Biochemist: A tryptophan on a loop marks the site on our target, the Activator of HSP90 ATPase from Alphaproteobacteria.

The target sequence is: MTARSVQHGTIRLERRYKAAPARVFAAWAEPKARAQWDVPGRWVIAEQSFDFREGGRELKRFGPSDDPRFVADTLYLDIVPDRRIVFSYSMTSRGEPVSVSLTTVALSADGKGTRLLLVEQVAFLDGKDNAASREEGLTSMLDKIGESVTA

The starting minibinder is: SLGDQEFLFPYDAVDFLEWLLRTFKLSRRLRRRIERLIRRIQRAVRDGTMTAKLWRKFKREARKLGREAEQ

Predicted structure:
């Protein structure tokens, strides 16, 4: 039996996008927009419930089409349109816990564009993931969001 | 293609590499390279020495080994 452990991390990332805050906010809020950045590469979302509102839940099973083994389970805690999204989420792989996070996304005007600040506080469970790899993944995600809103 | 694998976190890459070892008939040299990469990833996680740059490097190495294994 693998020893149980918890390690914590905090990741802070900033991006500046040319798109206005409402467009960047829509990247989270609208299902079609979300699909453009929400999974790596050629992976699929095999199951999704999507309820983007305060108190809403989002359950997403995803991964390679022949092995969609990951589940992200999200609770939206605070949403201020065009300005702020606060949510918690857990990640499992094949039913085994990987992490639990509290994430804040703050949007503010940057001229005609947007300054985005993401802060994620995470409990990494049983040594499966760590802050460096999470930061790289979040960086890639934010870059894909930028591509999706500035076409 | 096994050279186009995406990895969500370090143990996702470890699982892939272990799967290569179980699934393919590999030369002794290729098997040893896969086993070494597994140990390096696990050590970096355990010791807290993983950086974003190192993680990107590990992902690239895992993809290369996937390409070689399917050849």
């Amino acid at each position: 039996m693998t020893a149980r452990s918890v390690q914590h991390g905090t990741i802070r990332l900033e991006r500046r996008y040319k798109a206005a805050p409402a467009r960047v906010f829509a990247a989270w809020a609208e299902p079609k927009a979300r699909a453009q950045w929400d999974v790596p590469g050629r992976w699929v979302i095999a199951e999704q419930s999507f309820d983007f509102r305060e108190g809403g839940r989002e359950l997403k099973r995803f991964g390679p089409s022949d092995d969609p083994r990951f589940v992200a389970d999200t609770l939206y805690l605070d949403i201020v349109p065009d300005r702020r999204i606060v949510f918690s989420y857990s990640m499992t792989s094949r039913g085994e816990p990987v992490s639990v996070s509290l994430t804040t996304v703050a949007l503010s005007a940057d001229g005609k564009g947007t300054r985005l600040l993401l802060v994620e506080q995470v409990a990494f469970l049983d040594g499966k993931d760590n802050a460096a790899s999470r930061e790289e993944g979040l960086t890639s995600m934010l870059d894909k969001i930028g591509e999706s809103v500035t076409a | 293609s096994l050279g186009d694998q995406e990895f969500l976190f370090p143990y996702d890459a470890v699982d892939f590499l272990e799967w290569l070892l179980r699934t393919f008939k590999l030369s002794r040299r290729l098997r040893r390279r896969i086993e070494r990469l597994i140990r390096r990833i696990q050590r970096a996680v355990r010791d807290g020495t993983m950086t974003a740059k190192l993680w990107r490097k590990f992902k690239r190495e895992a993809r290369k080994l996937g390409r070689e294994a399917e050849q």

How do they fit together?

Structural biologist: The structures and outcomes here are a model's predictions, plausible but unverified by measurement. The binder's opening loop and the start of its first helix lie against target strands and loops, including Trp43, Phe70 and Lys128. Its third helix meets the target helix bearing Ser133 and Glu136.

Biochemist: With the starting design as the incumbent, what does leucine in place of Asp12 do?

Structural biologist: It is predicted to be very damaging. Asp12, in the binder's first helix, forms a salt bridge with target Arg69 and rests against target Phe70. With leucine, no reliable binding arrangement emerges. Leucine is similar in size but uncharged, so losing the charge pairing probably contributes.

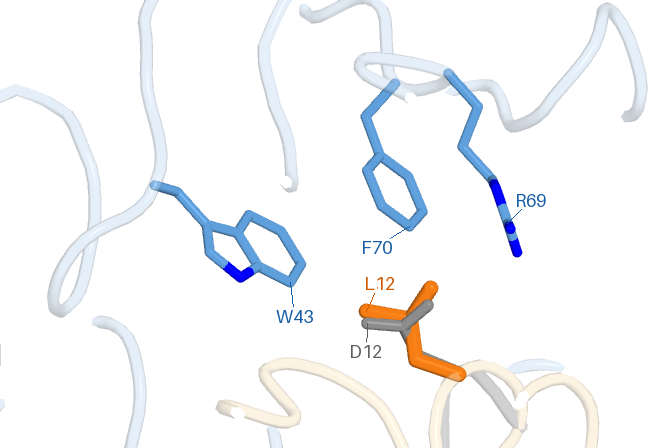
Leucine (orange) in place of binder Asp12 (gray), with target Trp43, Arg69 and Phe70 in blue. Each close-up shows one of several predicted models, with close polar atoms joined by dashes; the discussion ignores those that don't recur across predictions.

Biochemist: And asparagine in place of Phe9?

Structural biologist: That mutant is far inferior by the score. From the binder's opening loop, Phe9 nestles among target Phe70, Ser93, Val98, Lys128 and Asp129. The mutant cannot be placed with confidence, presumably because a small polar amide is a poor substitute for a ring in this partly hydrophobic space.

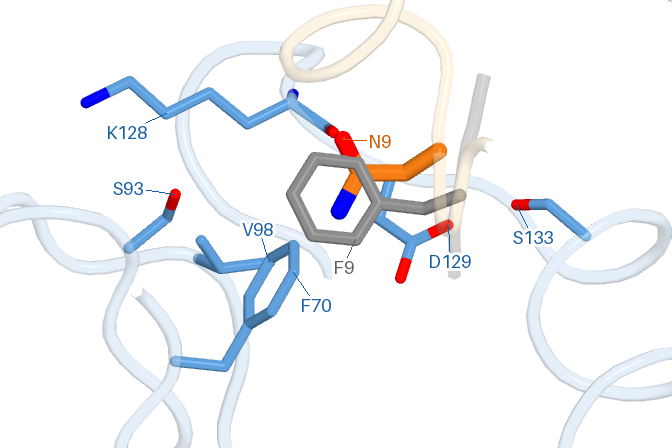
Asparagine in place of binder Phe9, with target Phe70, Val98, Lys128 and Asp129.

Biochemist: What about aspartate in place of Met50?

Structural biologist: It underperforms badly in silico. Met50, in the loop before the binder's third helix, lies against target Asn130 and Ala132, whereas the mutant's docking is uncertain. A short, charged side chain would likely lose that contact and be costly to shield from water.

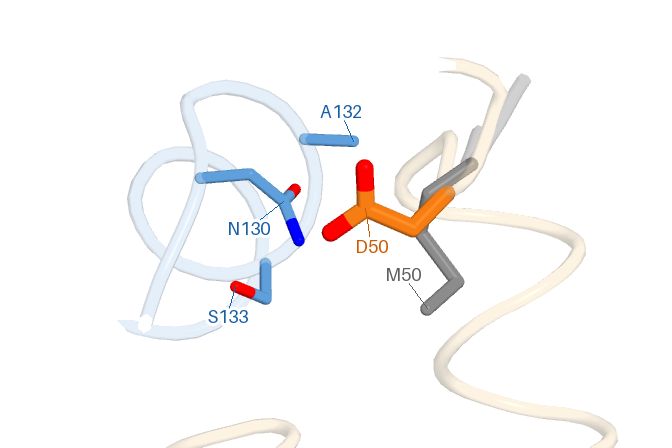
Aspartate in place of binder Met50, overlaid on the earlier pose, with target Asn130, Ala132 and Ser133.

Biochemist: How does tryptophan in place of Phe9 fare?

Structural biologist: It is predicted to weaken binding greatly, and no convincing complex forms. Aromatic character alone seems insufficient: the space that phenylalanine occupies between target Phe70, Val98 and Lys128 may not admit a larger, fused ring system.

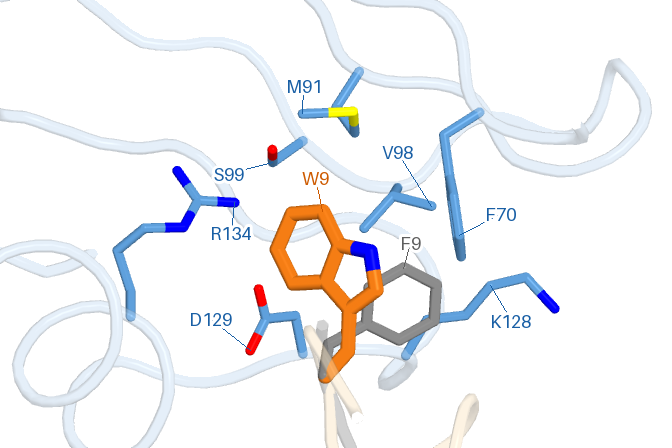
Tryptophan in place of binder Phe9, overlaid on the earlier pose, with target Phe70, Met91, Val98 and Lys128.

Biochemist: Take tyrosine in place of Trp55.

Structural biologist: By the score, it is much inferior. Trp55, on the binder's third helix, covers target Ser133 and Glu136. Tyrosine leaves the binder's position unresolved, suggesting that its narrower ring cannot reproduce the indole's broad contact with the target helix.

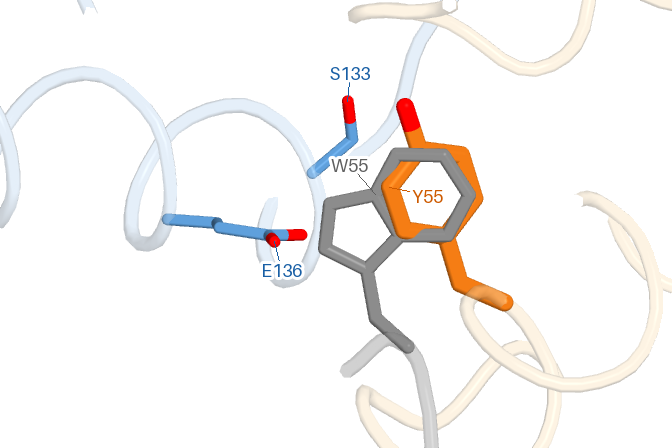
Tyrosine in place of binder Trp55, with target Ser133 and Glu136.

Biochemist: And histidine in place of Trp55?

Structural biologist: This mutant also underperforms severely in silico, with no dependable fit to the target. Histidine offers a ring nitrogen, as tryptophan does, but much less surface to lay over target Ser133 and Glu136. Again, size and shape seem to matter.

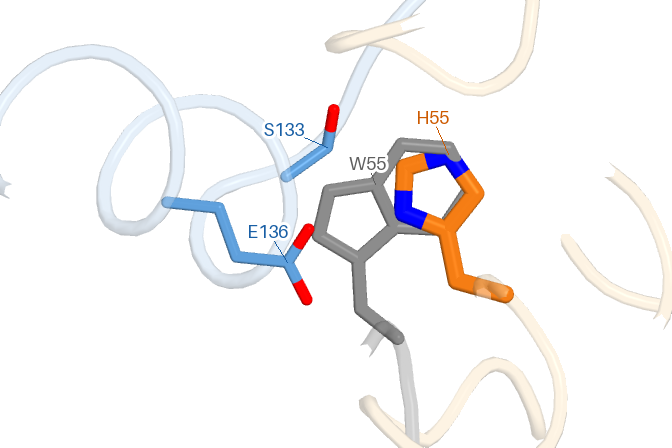
Histidine in place of binder Trp55, with target Ser133 and Glu136.

Biochemist: What happens with aspartate in place of Tyr11?

Structural biologist: Binding is predicted to weaken sharply. Tyr11, in the binder's first helix, leans on target Lys128, and their backbones share a hydrogen bond. Aspartate could in principle keep that bond and even attract the lysine, yet the mutant has no trustworthy placement. The contacts don't explain this.

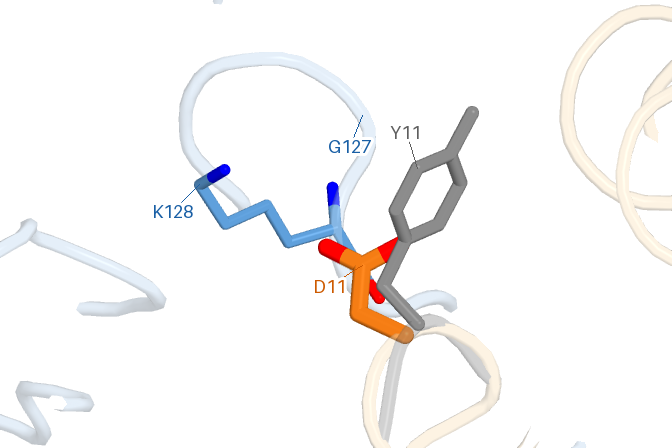
Aspartate in place of binder Tyr11, overlaid on the earlier pose, with target Gly127 and Lys128.

Biochemist: How about tyrosine in place of Leu8?

Structural biologist: The replacement is predicted to be highly damaging. Leu8 reaches from the binder's opening loop into a hydrophobic cluster of target Trp43, Phe62, Phe70 and Met91. With tyrosine the binding mode is unclear; its longer ring may crowd the cluster or bury a hydroxyl without a partner.

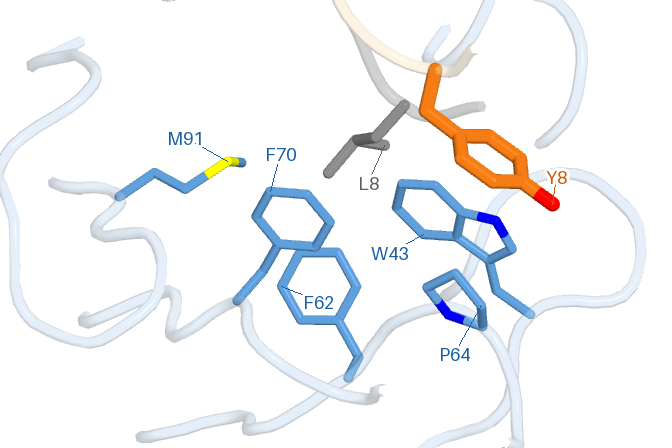
Tyrosine in place of binder Leu8, with target Trp43, Phe62, Phe70 and Met91.

Biochemist: What does isoleucine in place of Ala52 do?

Structural biologist: It outperforms the incumbent in silico by a wide margin. Ala52, on the binder's third helix, only grazes target Ala132 and Glu136. Isoleucine sits snugly against both and reaches target Glu135, while binder Arg56 gains a salt bridge with Glu136. The larger side chain plausibly fills a gap between the helices. This mutant becomes the incumbent.

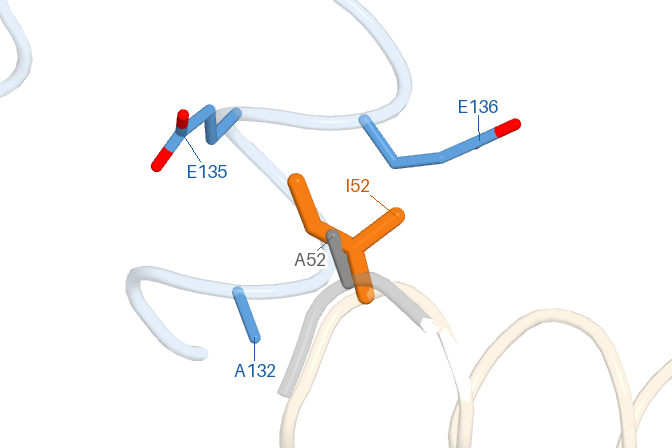
Isoleucine in place of binder Ala52, with target Ala132, Glu135 and Glu136.

Biochemist: Keeping Ile52, what about glycine in place of Tyr11?

Structural biologist: That is superior by the score, and it is carried forward. The backbone hydrogen bond to target Lys128 survives without the ring's packing. Elsewhere, binder Trp55 gains a hydrogen bond to target Glu136, and binder Phe9 loses contact with target Ser93. Glycine may let the binder settle differently. Since the ring is dispensable, the earlier aspartate probably brings a problem of its own.

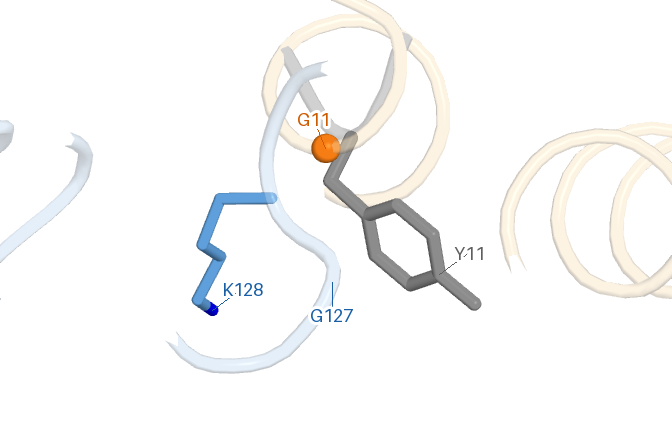
Glycine in place of binder Tyr11, with target Gly127 and Lys128.

Biochemist: The incumbent now carries Ile52 and Gly11. What of glutamine in place of Pro10?

Structural biologist: It is predicted to weaken binding severely. Pro10 begins the binder's first helix and presses against target Asp129 and Ser133. The mutant has no well-defined position on the target, perhaps because proline both fits compactly and restrains the backbone beside binder Phe9.

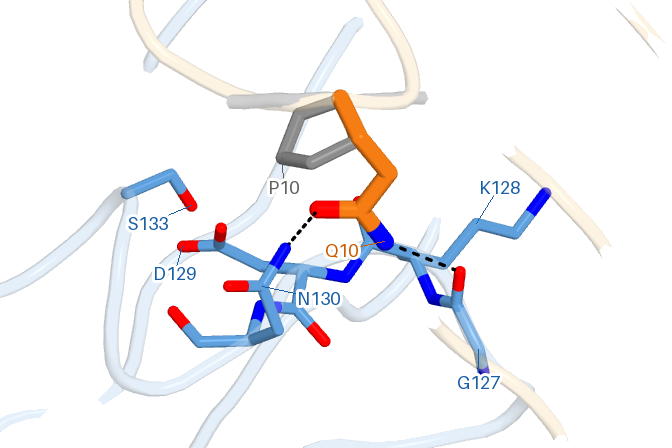
Glutamine in place of binder Pro10, with target Asp129, Asn130 and Ser133.

Biochemist: And lysine in place of Arg46?

Structural biologist: It is predicted to be tolerated, with no real gain, so the incumbent stays. On the binder's second helix, either side chain merely brushes target Gln7, and the positive charge is preserved.

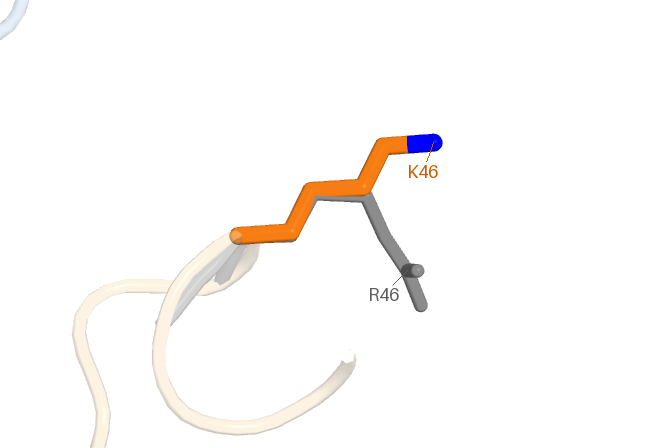
Lysine in place of binder Arg46, with no target residue near enough to be drawn.

Biochemist: How does glutamine in place of Phe9 compare?

Structural biologist: It is far inferior by the score. Glutamine still touches target Phe70 and Asp129 and adds a hydrogen bond to the latter, but loses target Val98 and Lys128. Binder Val45 also gains a backbone hydrogen bond to target Gln7. These polar gains apparently cannot repay the loss of the ring's fit.

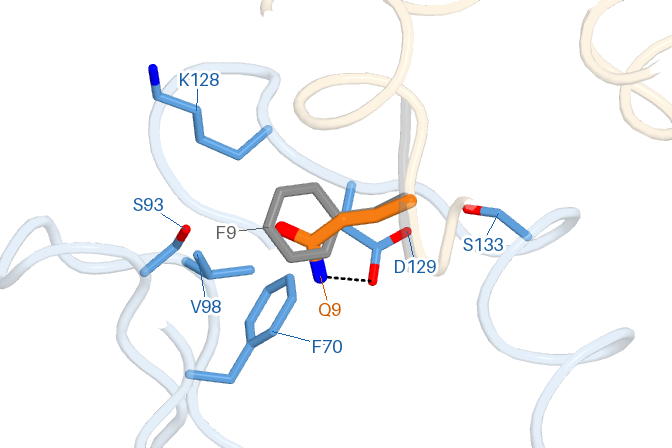
Glutamine in place of binder Phe9, with target Phe70, Val98, Lys128 and Asp129.

Biochemist: What about asparagine in place of Trp55?

Structural biologist: In silico, it underperforms heavily. Asparagine keeps a hydrogen bond to target Glu136 but gives up the packing there and on Ser133. Binder Pro10, Met50 and Ile52 lose touch with target Asp129, Ala132 and Glu135, respectively. Binder Glu6 gains hydrogen bonds to target Trp43 and Arg69, and binder Asp15 a salt bridge with target Lys128. The interface seems to shift without the indole's bulk.

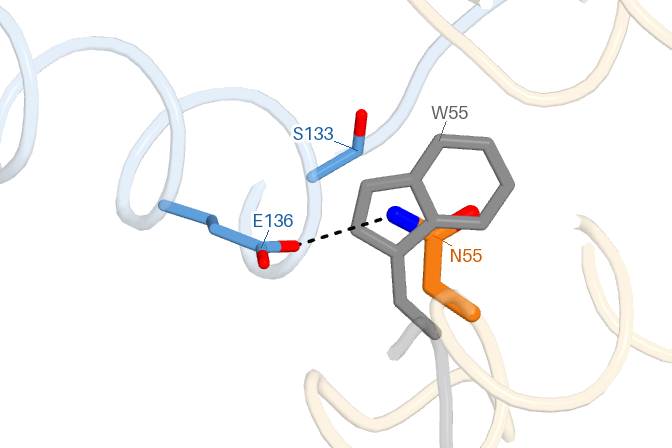
Asparagine in place of binder Trp55, with target Ser133 and Glu136.

Biochemist: Consider valine in place of Glu6.

Structural biologist: The mutant is about level by the score, and Glu6 stays. Either residue in the binder's opening loop rests on target Trp43, so this contact appears not to need a charge.

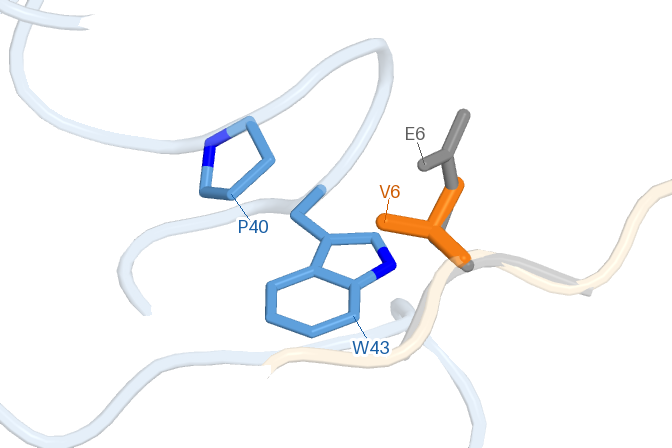
Valine in place of binder Glu6, with target Pro40 and Trp43.

Biochemist: And glutamine in place of Gly48?

Structural biologist: This is predicted to be tolerated, without enough change to displace the incumbent. Gly48, in the loop after the binder's second helix, has no consistent contact with the target. Glutamine reaches target Gln7, but that extra touch seems to add little.

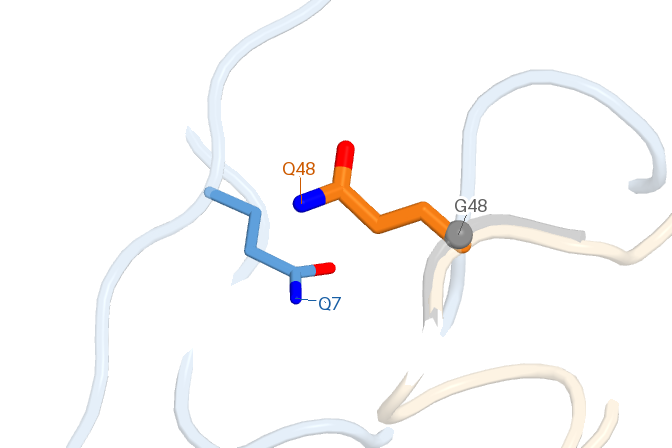
Glutamine in place of binder Gly48, with target Gln7.

Biochemist: What does threonine in place of Asp12 do?

Structural biologist: It underperforms the incumbent in silico. Threonine maintains the contact with target Phe70 but loses the salt bridge to target Arg69, which supports the idea that aspartate's charge is useful here.

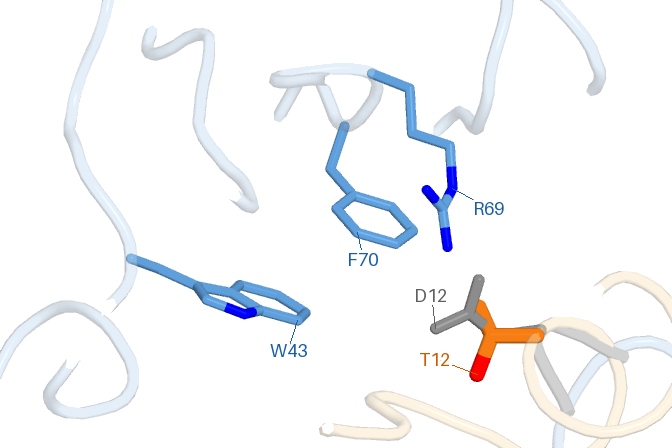
Threonine in place of binder Asp12, with target Trp43, Arg69 and Phe70.

Biochemist: How about aspartate in place of Arg56?

Structural biologist: It is predicted to be strongly damaging. Arg56, on the binder's third helix, lies along target Glu136 and pairs with its charge. Aspartate puts a negative charge there instead. Binder Ile52 and Trp55 both lose their packing against Glu136, and binder Pro10 loses target Asp129, so repulsion probably disturbs the wider interface.

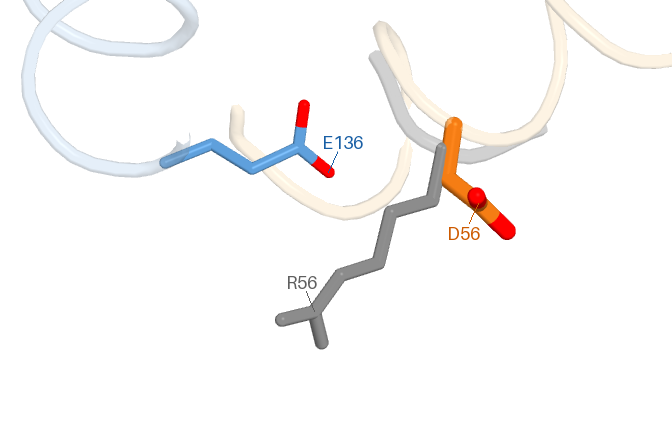
Aspartate in place of binder Arg56, with target Glu136.

Biochemist: And tryptophan in place of Asp12?

Structural biologist: That mutant is greatly inferior by the score and yields no credible docking. Tryptophan cannot make the salt bridge with target Arg69 and may crowd target Phe70. Together with leucine, it suggests that hydrophobic side chains suit this position poorly.

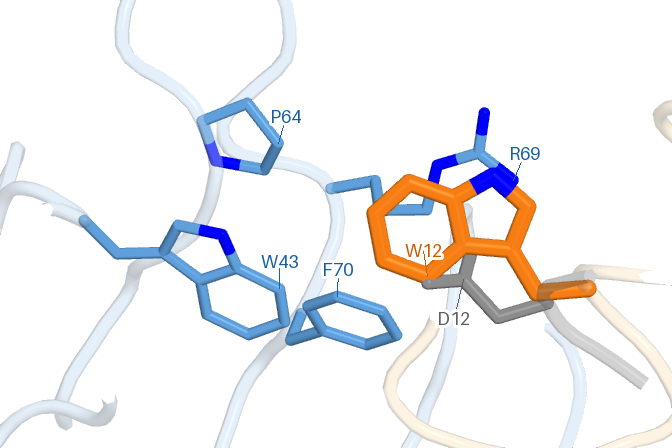
Tryptophan in place of binder Asp12, with target Trp43, Pro64, Arg69 and Phe70.

Biochemist: Which design comes out best overall?

Structural biologist: The one with isoleucine in place of Ala52 and glycine in place of Tyr11. It is far superior to the start by the score, and its interface is predicted with confidence.

Its sequence is: SLGDQEFLFPGDAVDFLEWLLRTFKLSRRLRRRIERLIRRIQRAVRDGTMTIKLWRKFKREARKLGREAEQ

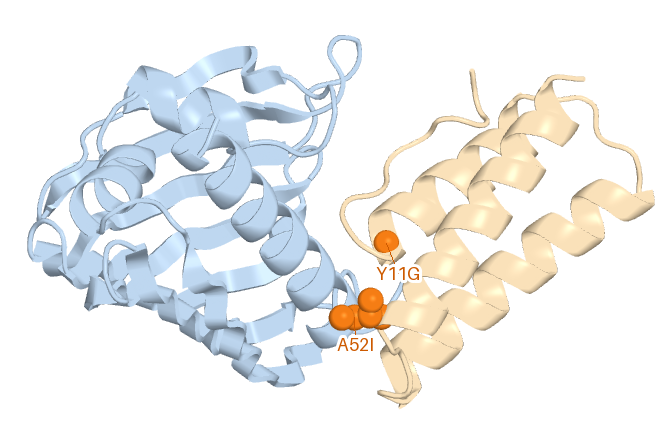
The whole final complex, with the target pale blue, the binder pale orange and the changed positions, Gly11 and Ile52, as orange spheres.

Biochemist: So what does this target want from a binder?

Structural biologist: The predictions favor two closely fitted patches. In the first, binder Leu8 sits among target Trp43, Phe62, Phe70 and Met91, and binder Phe9 lies between target Phe70, Val98 and Lys128. The binder continues with a rigid Pro10, a minimal Gly11 whose backbone bonds to target Lys128, and an acidic Asp12 facing target Arg69.

The second patch centers on the target helix from Ala132 to Glu136. There the predictions favor nonpolar packing from binder Met50 and Ile52, the broad ring of Trp55, and positive charges from Arg56 and Lys59 around target Glu136, although no mutant tests Lys59.

They disfavor tyrosine at binder position 8, larger or polar residues at 9, glutamine at 10, hydrophobic residues at 12, smaller side chains at 55, and aspartate at 11, 50 or 56. Binder positions 6, 46 and 48 accept the replacements tried, with little effect. At positions 9 and 55, the predictions favor a well-fitted ring over a small amide, even one that makes a hydrogen bond.